Designing a minibinder against RsfS

The starting design is a 94-residue helical minibinder, and its target is the ribosomal silencing factor RsfS from Planctomycetota.

Target: MLLPFELPVTESTSSPKSVRENARGHDLAIAIARIIEETRGKDIRILDLRSVTEVFDYFVIATGSSRRQMHAVSDEIERVVKAEWGDEKRGIEGYDESRWIVLDYGDVIVQLFDADSRQYWDLEHLWGDAKRVELPQSEESLRSTDS

Starting design: MDRERIREAFEFWLKVAEKFPGAGEPPAKFFLRLISRRMSRLFDRAYDSGEQSDELYDLGRQLMEMLESDEEIDEERYKELVRRLYRIIRERTQ

Computed backbone of the complex, before any changes:
């Protein structure tokens, strides 16, 4: 039976062979990361998970400085993505307390943490060999990111 | 159907589940629910037949019901379900 499980074999993102294509998801992830940067989110990381799992395509992860600022980041993402991409969020959780906000945009999952929560959950290490997508530069001399 | 891809998805889920000792936190529960729903769609597309009575899929549905419920997650039962699912997957793919 030929089903979703017949997707191309997952390989290192350094391989030239096809991972499932998702240029729109890639571009949306970058657009969201840009919005976060412009609303002063920090330590922004874009992860391409297509080579390490079938479950997700892209994560955008960032740190917010306060509940008020994290509300502003979340609200601006929603406004701009709807206005410029026509996409509505499929779900949101954690908005009220803003310690960890998860926004579901289908191919892109946005995760906004306060600093303590980001360190506590440390979810980024679960994504091991996920490829880092570079955010086009305006703040990046300040990012402390690694492989 | 590619059972190894199901196994890889459950291994991913198991790693996430073991990181979340208190899956009752709303964002953690929501994130696990996202994983569960995406895995459920993979299984539904893989088994378009009567295979849905299979123990693997029955346990997966039980897990979905736990994550979709408004009630606090029983952490020990959640972990037991995930471990049991993984054990079955390991057995079927080895």
């Amino acid at each position: 039976m030929l089903l979703p499980f017949e997707l191309p074999v997952t390989e290192s993102t350094s391989s030239p062979k096809s991972v499932r294509e998702n240029a729109r998801g890639h571009d949306l992830a970058i657009a969201i990361a840009r919005i976060i940067e412009e609303t002063r989110g920090k330590d922004i990381r874009i992860l391409d998970l297509r080579s390490v799992t079938e479950v997700f395509d892209y994560f955008v992860i960032a740190t917010g400085s306060s509940r008020r600022q994290m509300h502003a980041v979340s609200d601006e993402i929603e406004r701009v993505v709807k206005a410029e991409w026509g996409d509505e969020k499929r779900g949101i959780e954690g908005y009220d307390e803003s310690r960890w906000i998860v926004l579901d945009y289908g191919d892109v999952i946005v995760q906004l943490f306060d600093a303590d929560s980001r360190q506590y959950w440390d979810l980024e290490h679960l994504w091991g060999d996920a490829k880092r997508v570079e955010l086009p530069q305006s703040e990046e001399s300040l990012r402390s990111t690694d492989s | 159907m590619d059972r190894e891809r199901i196994r890889e998805a459950f291994e991913f889920w198991l790693k996430v589940a073991e990181k979340f000792p208190g899956a009752g936190e709303p964002p953690a529960k929501f994130f696990l629910r996202l994983i569960s729903r995406r895995m459920s769609r993979l299984f539904d597309r893989a088994y378009d037949s009567g295979e849905q009575s299979d123990e693997l899929y029955d346990l997966g549905r039980q897990l979905m019901e736990m994550l979709e419920s408004d009630e606090e997650i029983d952490e020990e039962r959640y972990k037991e379900l995930v471990r049991r699912l993984y054990r079955i997957i390991r057995e079927r793919t080895q």

The binder sits on the target through its first two helices and the loop between them. Helix 1 runs past the target's T53 to F56 loop and reaches target W121 and W127. Helix 2 lies across target F56 and strand residues including F59, W100 and V102, while binder R38 forms a salt bridge with target D104. All structures and outcomes here are computed, and none is measured in a lab. Each design is compared with the baseline, the best so far, and swaps always name binder residues.

1. E68T changes a helix 4 glutamate that has no lasting contact with the target. The swap is predicted to impair binding. Threonine makes no lasting contact either, but the binder repositions and its R38 comes near the like-charged target R90. Local contacts do not explain the loss.

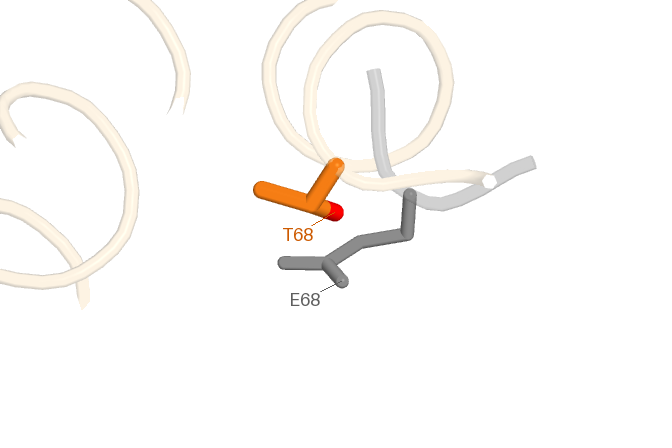
E68T, with the old binder overlaid on the new pose and no target residue near enough to draw; close-ups show old side chains gray, new ones orange and target residues blue. Dashes in these pictures mark polar contacts in a single prediction; the discussion ignores those that don't recur across predictions.

2. M39P and L42A alter helix 2, where M39 grazes target V55 and L42 rests on target F5. Predicted affinity is much lower, and the model cannot place the binder reliably. Proline may disrupt the helix and alanine offers less surface, but their effects cannot be separated.

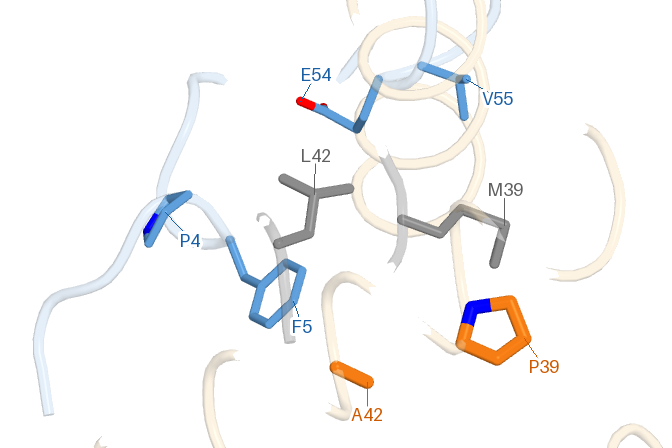
M39P and L42A, overlaid on the earlier pose, with target P4, F5, E54 and V55.

3. P27V replaces a helix 2 proline lying against target W100, and Y47H changes a loop residue with no regular target contact. The design scores about level with the baseline, which is kept. In an adjusted pose, valine touches target W100 and E93, so another compact nonpolar side chain seems tolerable here.

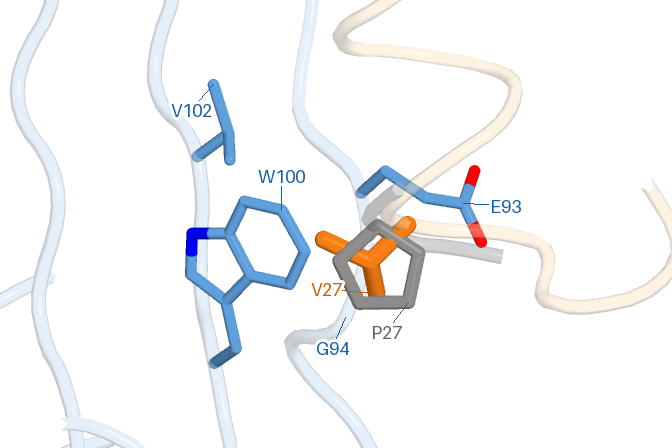
P27V with target E93, G94, W100 and V102.

4. F12Y and F31P change two aromatic residues. F12, in helix 1, meets target T53, V55, F56 and W127; F31, in helix 2, meets target F56, F59, W100 and W127. The modelled interaction gets far weaker, and no dependable pose emerges. Losing the F31 ring and putting proline inside a helix are plausible causes, though tyrosine's hydroxyl may also contribute.

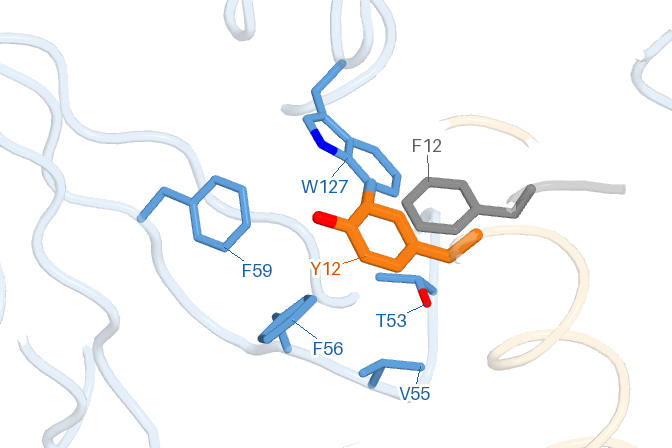
F12Y with target T53, V55, F56, F59 and W127.

5. L34T and R45Q both fall in helix 2. L34 contacts target F56, D104 and I109, whereas R45 only brushes target M1. Together they are expected to reduce affinity, and the binder's placement becomes uncertain. Threonine may be too short and polar to replace leucine, but it is not tested alone.

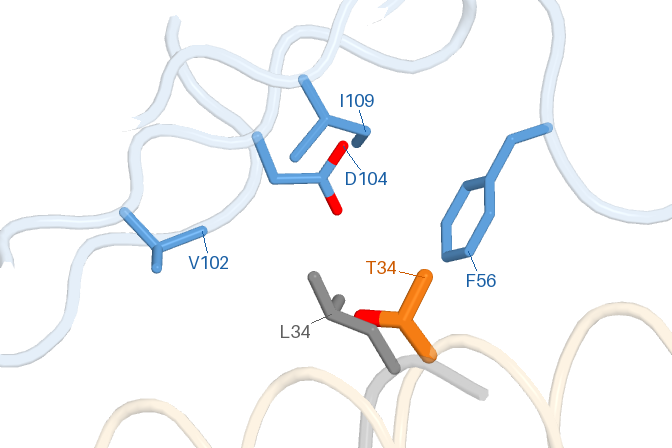
L34T with target F56, V102, D104 and I109.

6. F20L and E25V change the loop between the first two helices. F20 lies among target W100, W121 and L123, and E25 just reaches target W121. Predicted affinity is higher, and both swaps enter the baseline. The binder resettles with leucine keeping all three partners and valine resting against target W121, although binder L34 leaves target I109. Nonpolar side chains probably suit this tryptophan-rich patch, but neither swap can be credited individually.

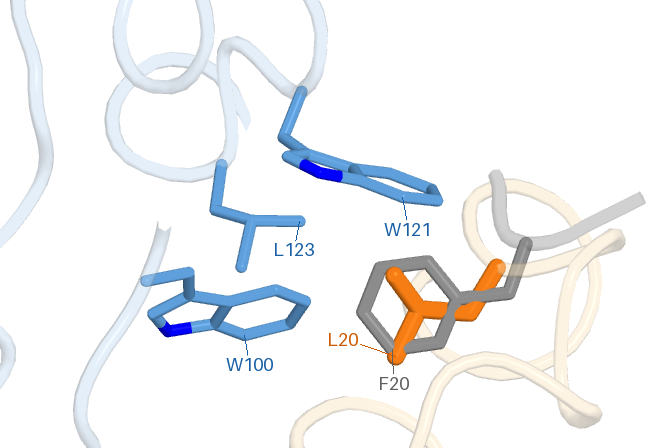
F20L with target W100, W121 and L123.

7. L34E replaces the helix 2 leucine that now touches target F56 and D104. This design scores far below the baseline. Glutamate gives up the F56 contact and brings a negative charge close to D104. Repulsion and lost nonpolar contact are the likely reasons, and as the binder moves, its F12 and F30 lose target V55 and I92, respectively.

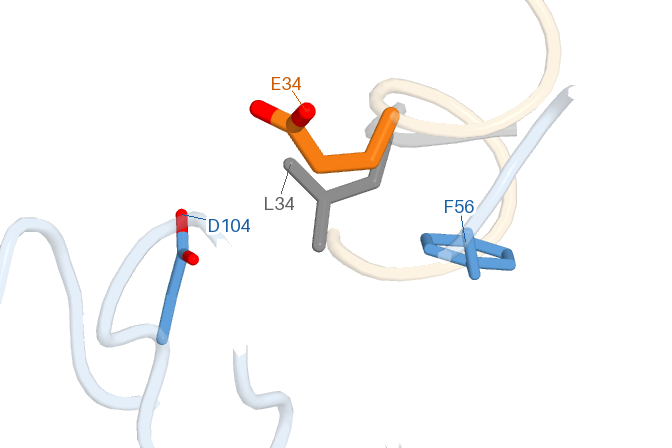
L34E, with the old binder overlaid on the new pose, beside target F56 and D104.

8. K15W changes a helix 1 lysine that skims target L126, and P27M changes the proline against target W100. The pair is predicted to impair binding severely. Tryptophan reaches target W121, L123 and L126, and methionine adds target E93 and V102. However, binder F12, L20 and V25 each lose a partner in the altered pose, suggesting that the added bulk displaces a better fit.

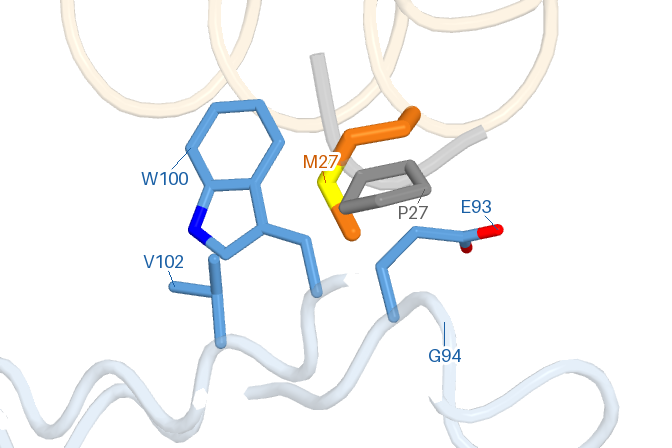
P27M with target E93, G94, W100 and V102.

9. F31G removes the helix 2 ring that sits against target F56, F59 and W127. Predicted affinity drops sharply, and the model finds no reliable arrangement. This lone swap suggests that F31 anchors the interface: glycine leaves the aromatic patch uncovered and may also loosen the helix.

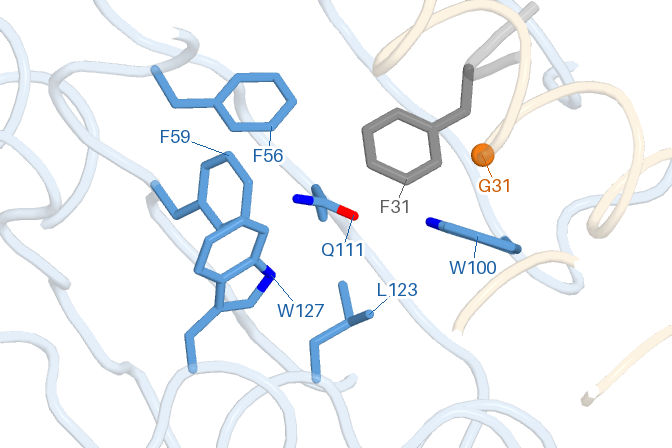
F31G with target F56, F59, W100, Q111, L123 and W127.

10. A28E and L34M alter helix 2, where A28 touches target W100 and L34 touches target F56 and D104. The modelled interaction is essentially unchanged, so neither is carried forward. Glutamate spans target W100 and W121, and methionine trades target F56 for I109. Unlike threonine and glutamate, methionine keeps position 34 sizeable and nonpolar, which may explain the tolerance.

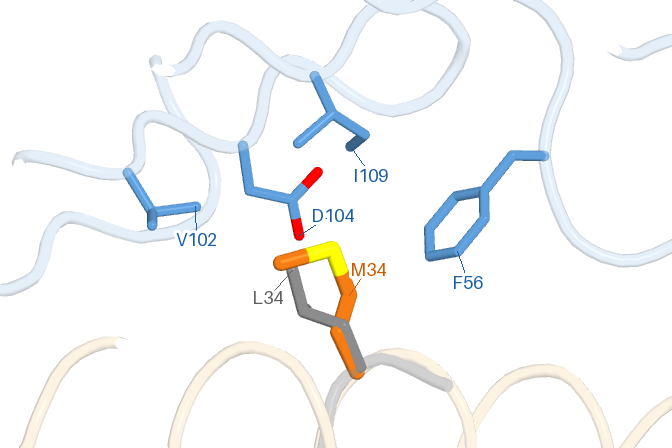
L34M with target F56, V102, D104 and I109.

11. F30N replaces a helix 2 ring spread over target G91, I92, E93, V102 and D104. The swap is expected to reduce affinity. Asparagine retains only E93 and V102, and the binder moves, taking its F12 off target V55 and F56. A small polar side chain probably covers this broad surface poorly.

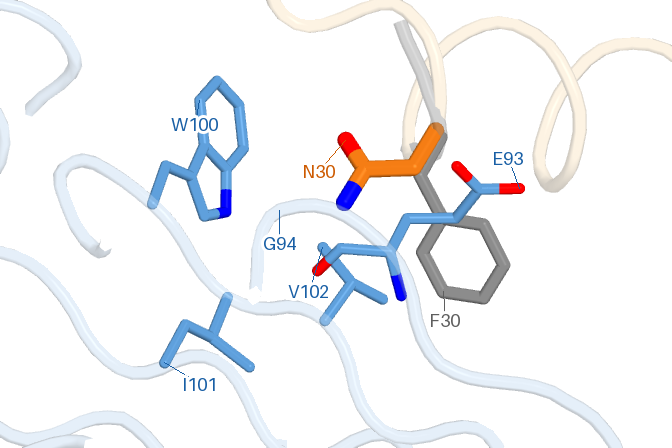
F30N, with the old binder overlaid on the new pose, beside target E93, G94, W100, I101 and V102.

12. A9S adds a hydroxyl to a helix 1 alanine in slight contact with target T53 and V55. The modelled interaction gets much stronger, and S9 joins the baseline. Serine hydrogen-bonds to target T53 and the backbone of target E54. It likely supplies polar partners for this loop while adding almost no bulk.

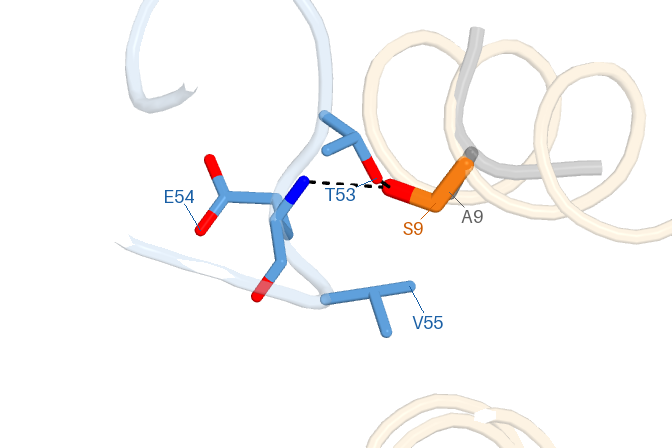
A9S with target T53, E54 and V55.

13. R5S and K19R change helix 1. R5 forms a salt bridge with target E54 and hydrogen-bonds to the backbone of target R50. K19 bonds to the backbone of target W121 and lies along target W121, D122, L123 and L126. The design scores below the baseline. Serine hydrogen-bonds to E54, but the salt bridge and both backbone bonds disappear, and arginine keeps only L126. Either set of losses could be responsible.

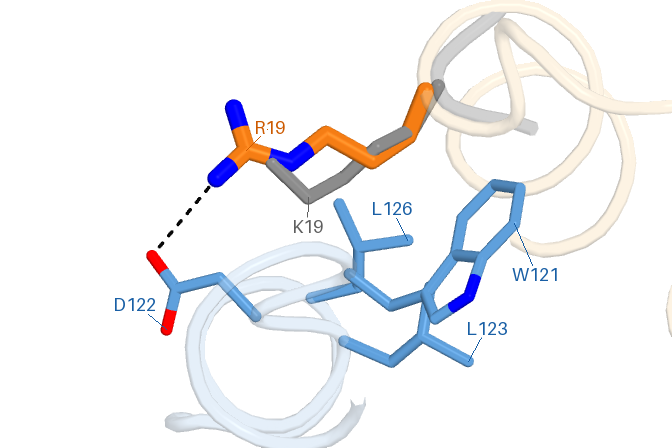
K19R, with the old binder overlaid on the new pose, beside target W121, D122, L123 and L126.

14. I35T changes a helix 2 isoleucine resting on target F56. Predicted affinity is lower. Threonine still touches F56, but the binder slides, and its P21 and V25 lose target W121 and W100, respectively. The smaller, more polar side chain is probably a poorer partner for the F56 ring.

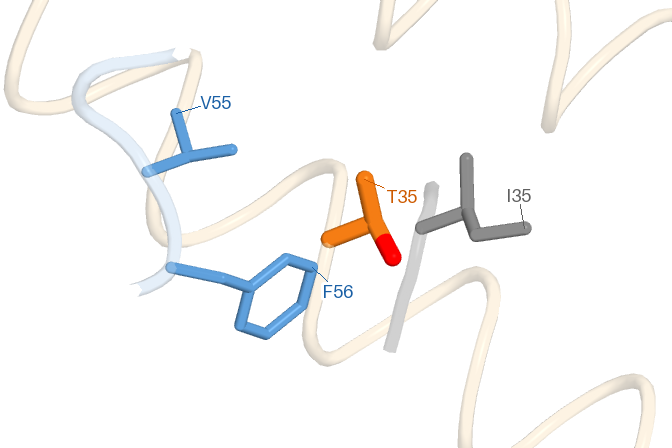
I35T with target V55 and F56.

15. P27G removes the proline ring near the start of helix 2, now touching target E93 and W100. The swap is expected to reduce affinity greatly. Glycine makes only faint contacts, and in the new pose binder R5 loses its bond to target R50 and binder F12 leaves target T53. Since valine was tolerated, the cost may come from having no side chain and a more flexible backbone.

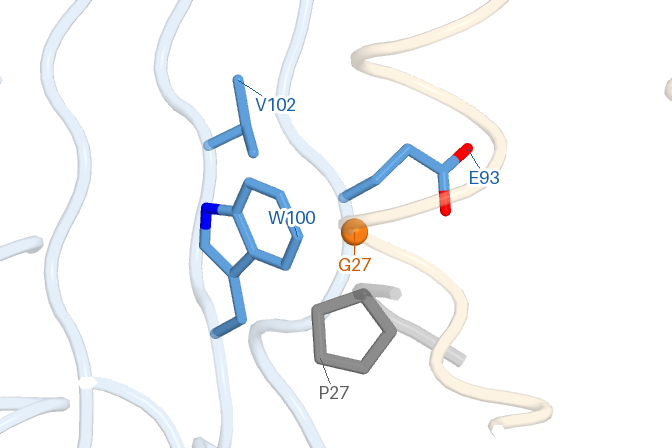
P27G with target E93, W100 and V102.

16. P27T and L42T put threonines in helix 2, replacing the proline against target E93 and W100 and a leucine now against target E54. The modelled interaction becomes much weaker. Binder T27 hydrogen-bonds to the backbone of target W100, but binder T42 hardly reaches E54. The binder also moves, breaking its S9 bond to the E54 backbone. The new bond apparently cannot offset these losses, though neither swap is isolated.

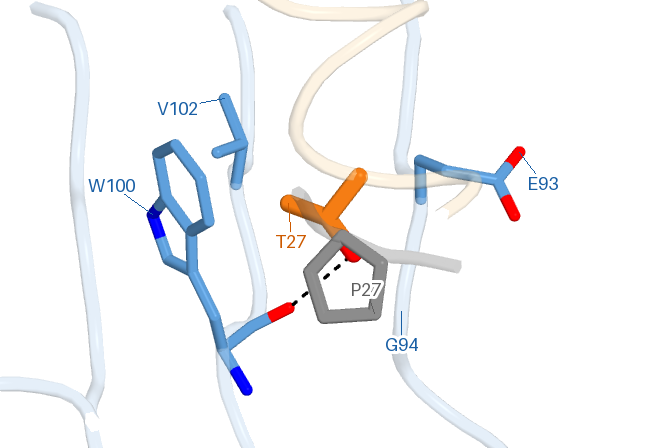
P27T with target E93, G94, W100 and V102.

The best design overall is design 12, carrying A9S, F20L and E25V. It scores far above the start, and its interface is predicted with confidence.

Final design: MDRERIRESFEFWLKVAEKLPGAGVPPAKFFLRLISRRMSRLFDRAYDSGEQSDELYDLGRQLMEMLESDEEIDEERYKELVRRLYRIIRERTQ

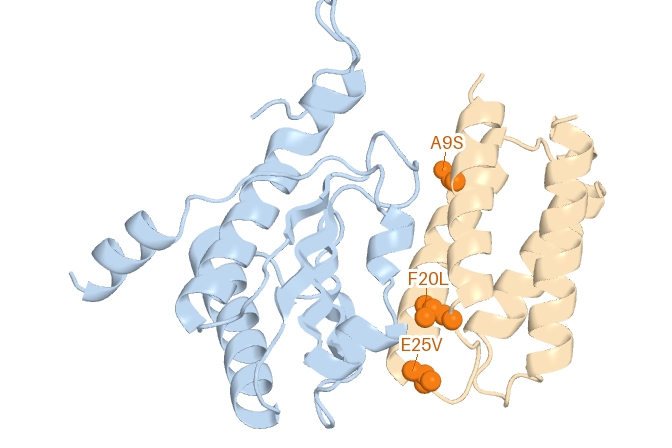
The final complex, with the target pale blue, the binder pale orange and side chains that differ from the start as orange spheres.

The predictions favor a nonpolar core in the binder: aromatic F31 against target F56, F59 and W127, a broad ring at 30 over the target's strands, and sizeable nonpolar side chains at 34 and 35 beside target F56. Binder F12 also contacts this core, though it is never changed alone. Around target W100 and W121, they favor binder L20 and V25 together, with a compact nonpolar residue, proline or valine, at 27.

At the edges, they favor polar partners, most clearly binder S9 for target T53 and E54. Binder R5 and K19 are worth keeping as a pair, and the binder's R38 salt bridge to target D104 is present but untested. The predictions argue against negative charge at 34, glycine at 27 or 31, and small polar replacements at 30 or 35. Paired swaps also advise caution with proline inside helix 2 and with added bulk at 15 and 27.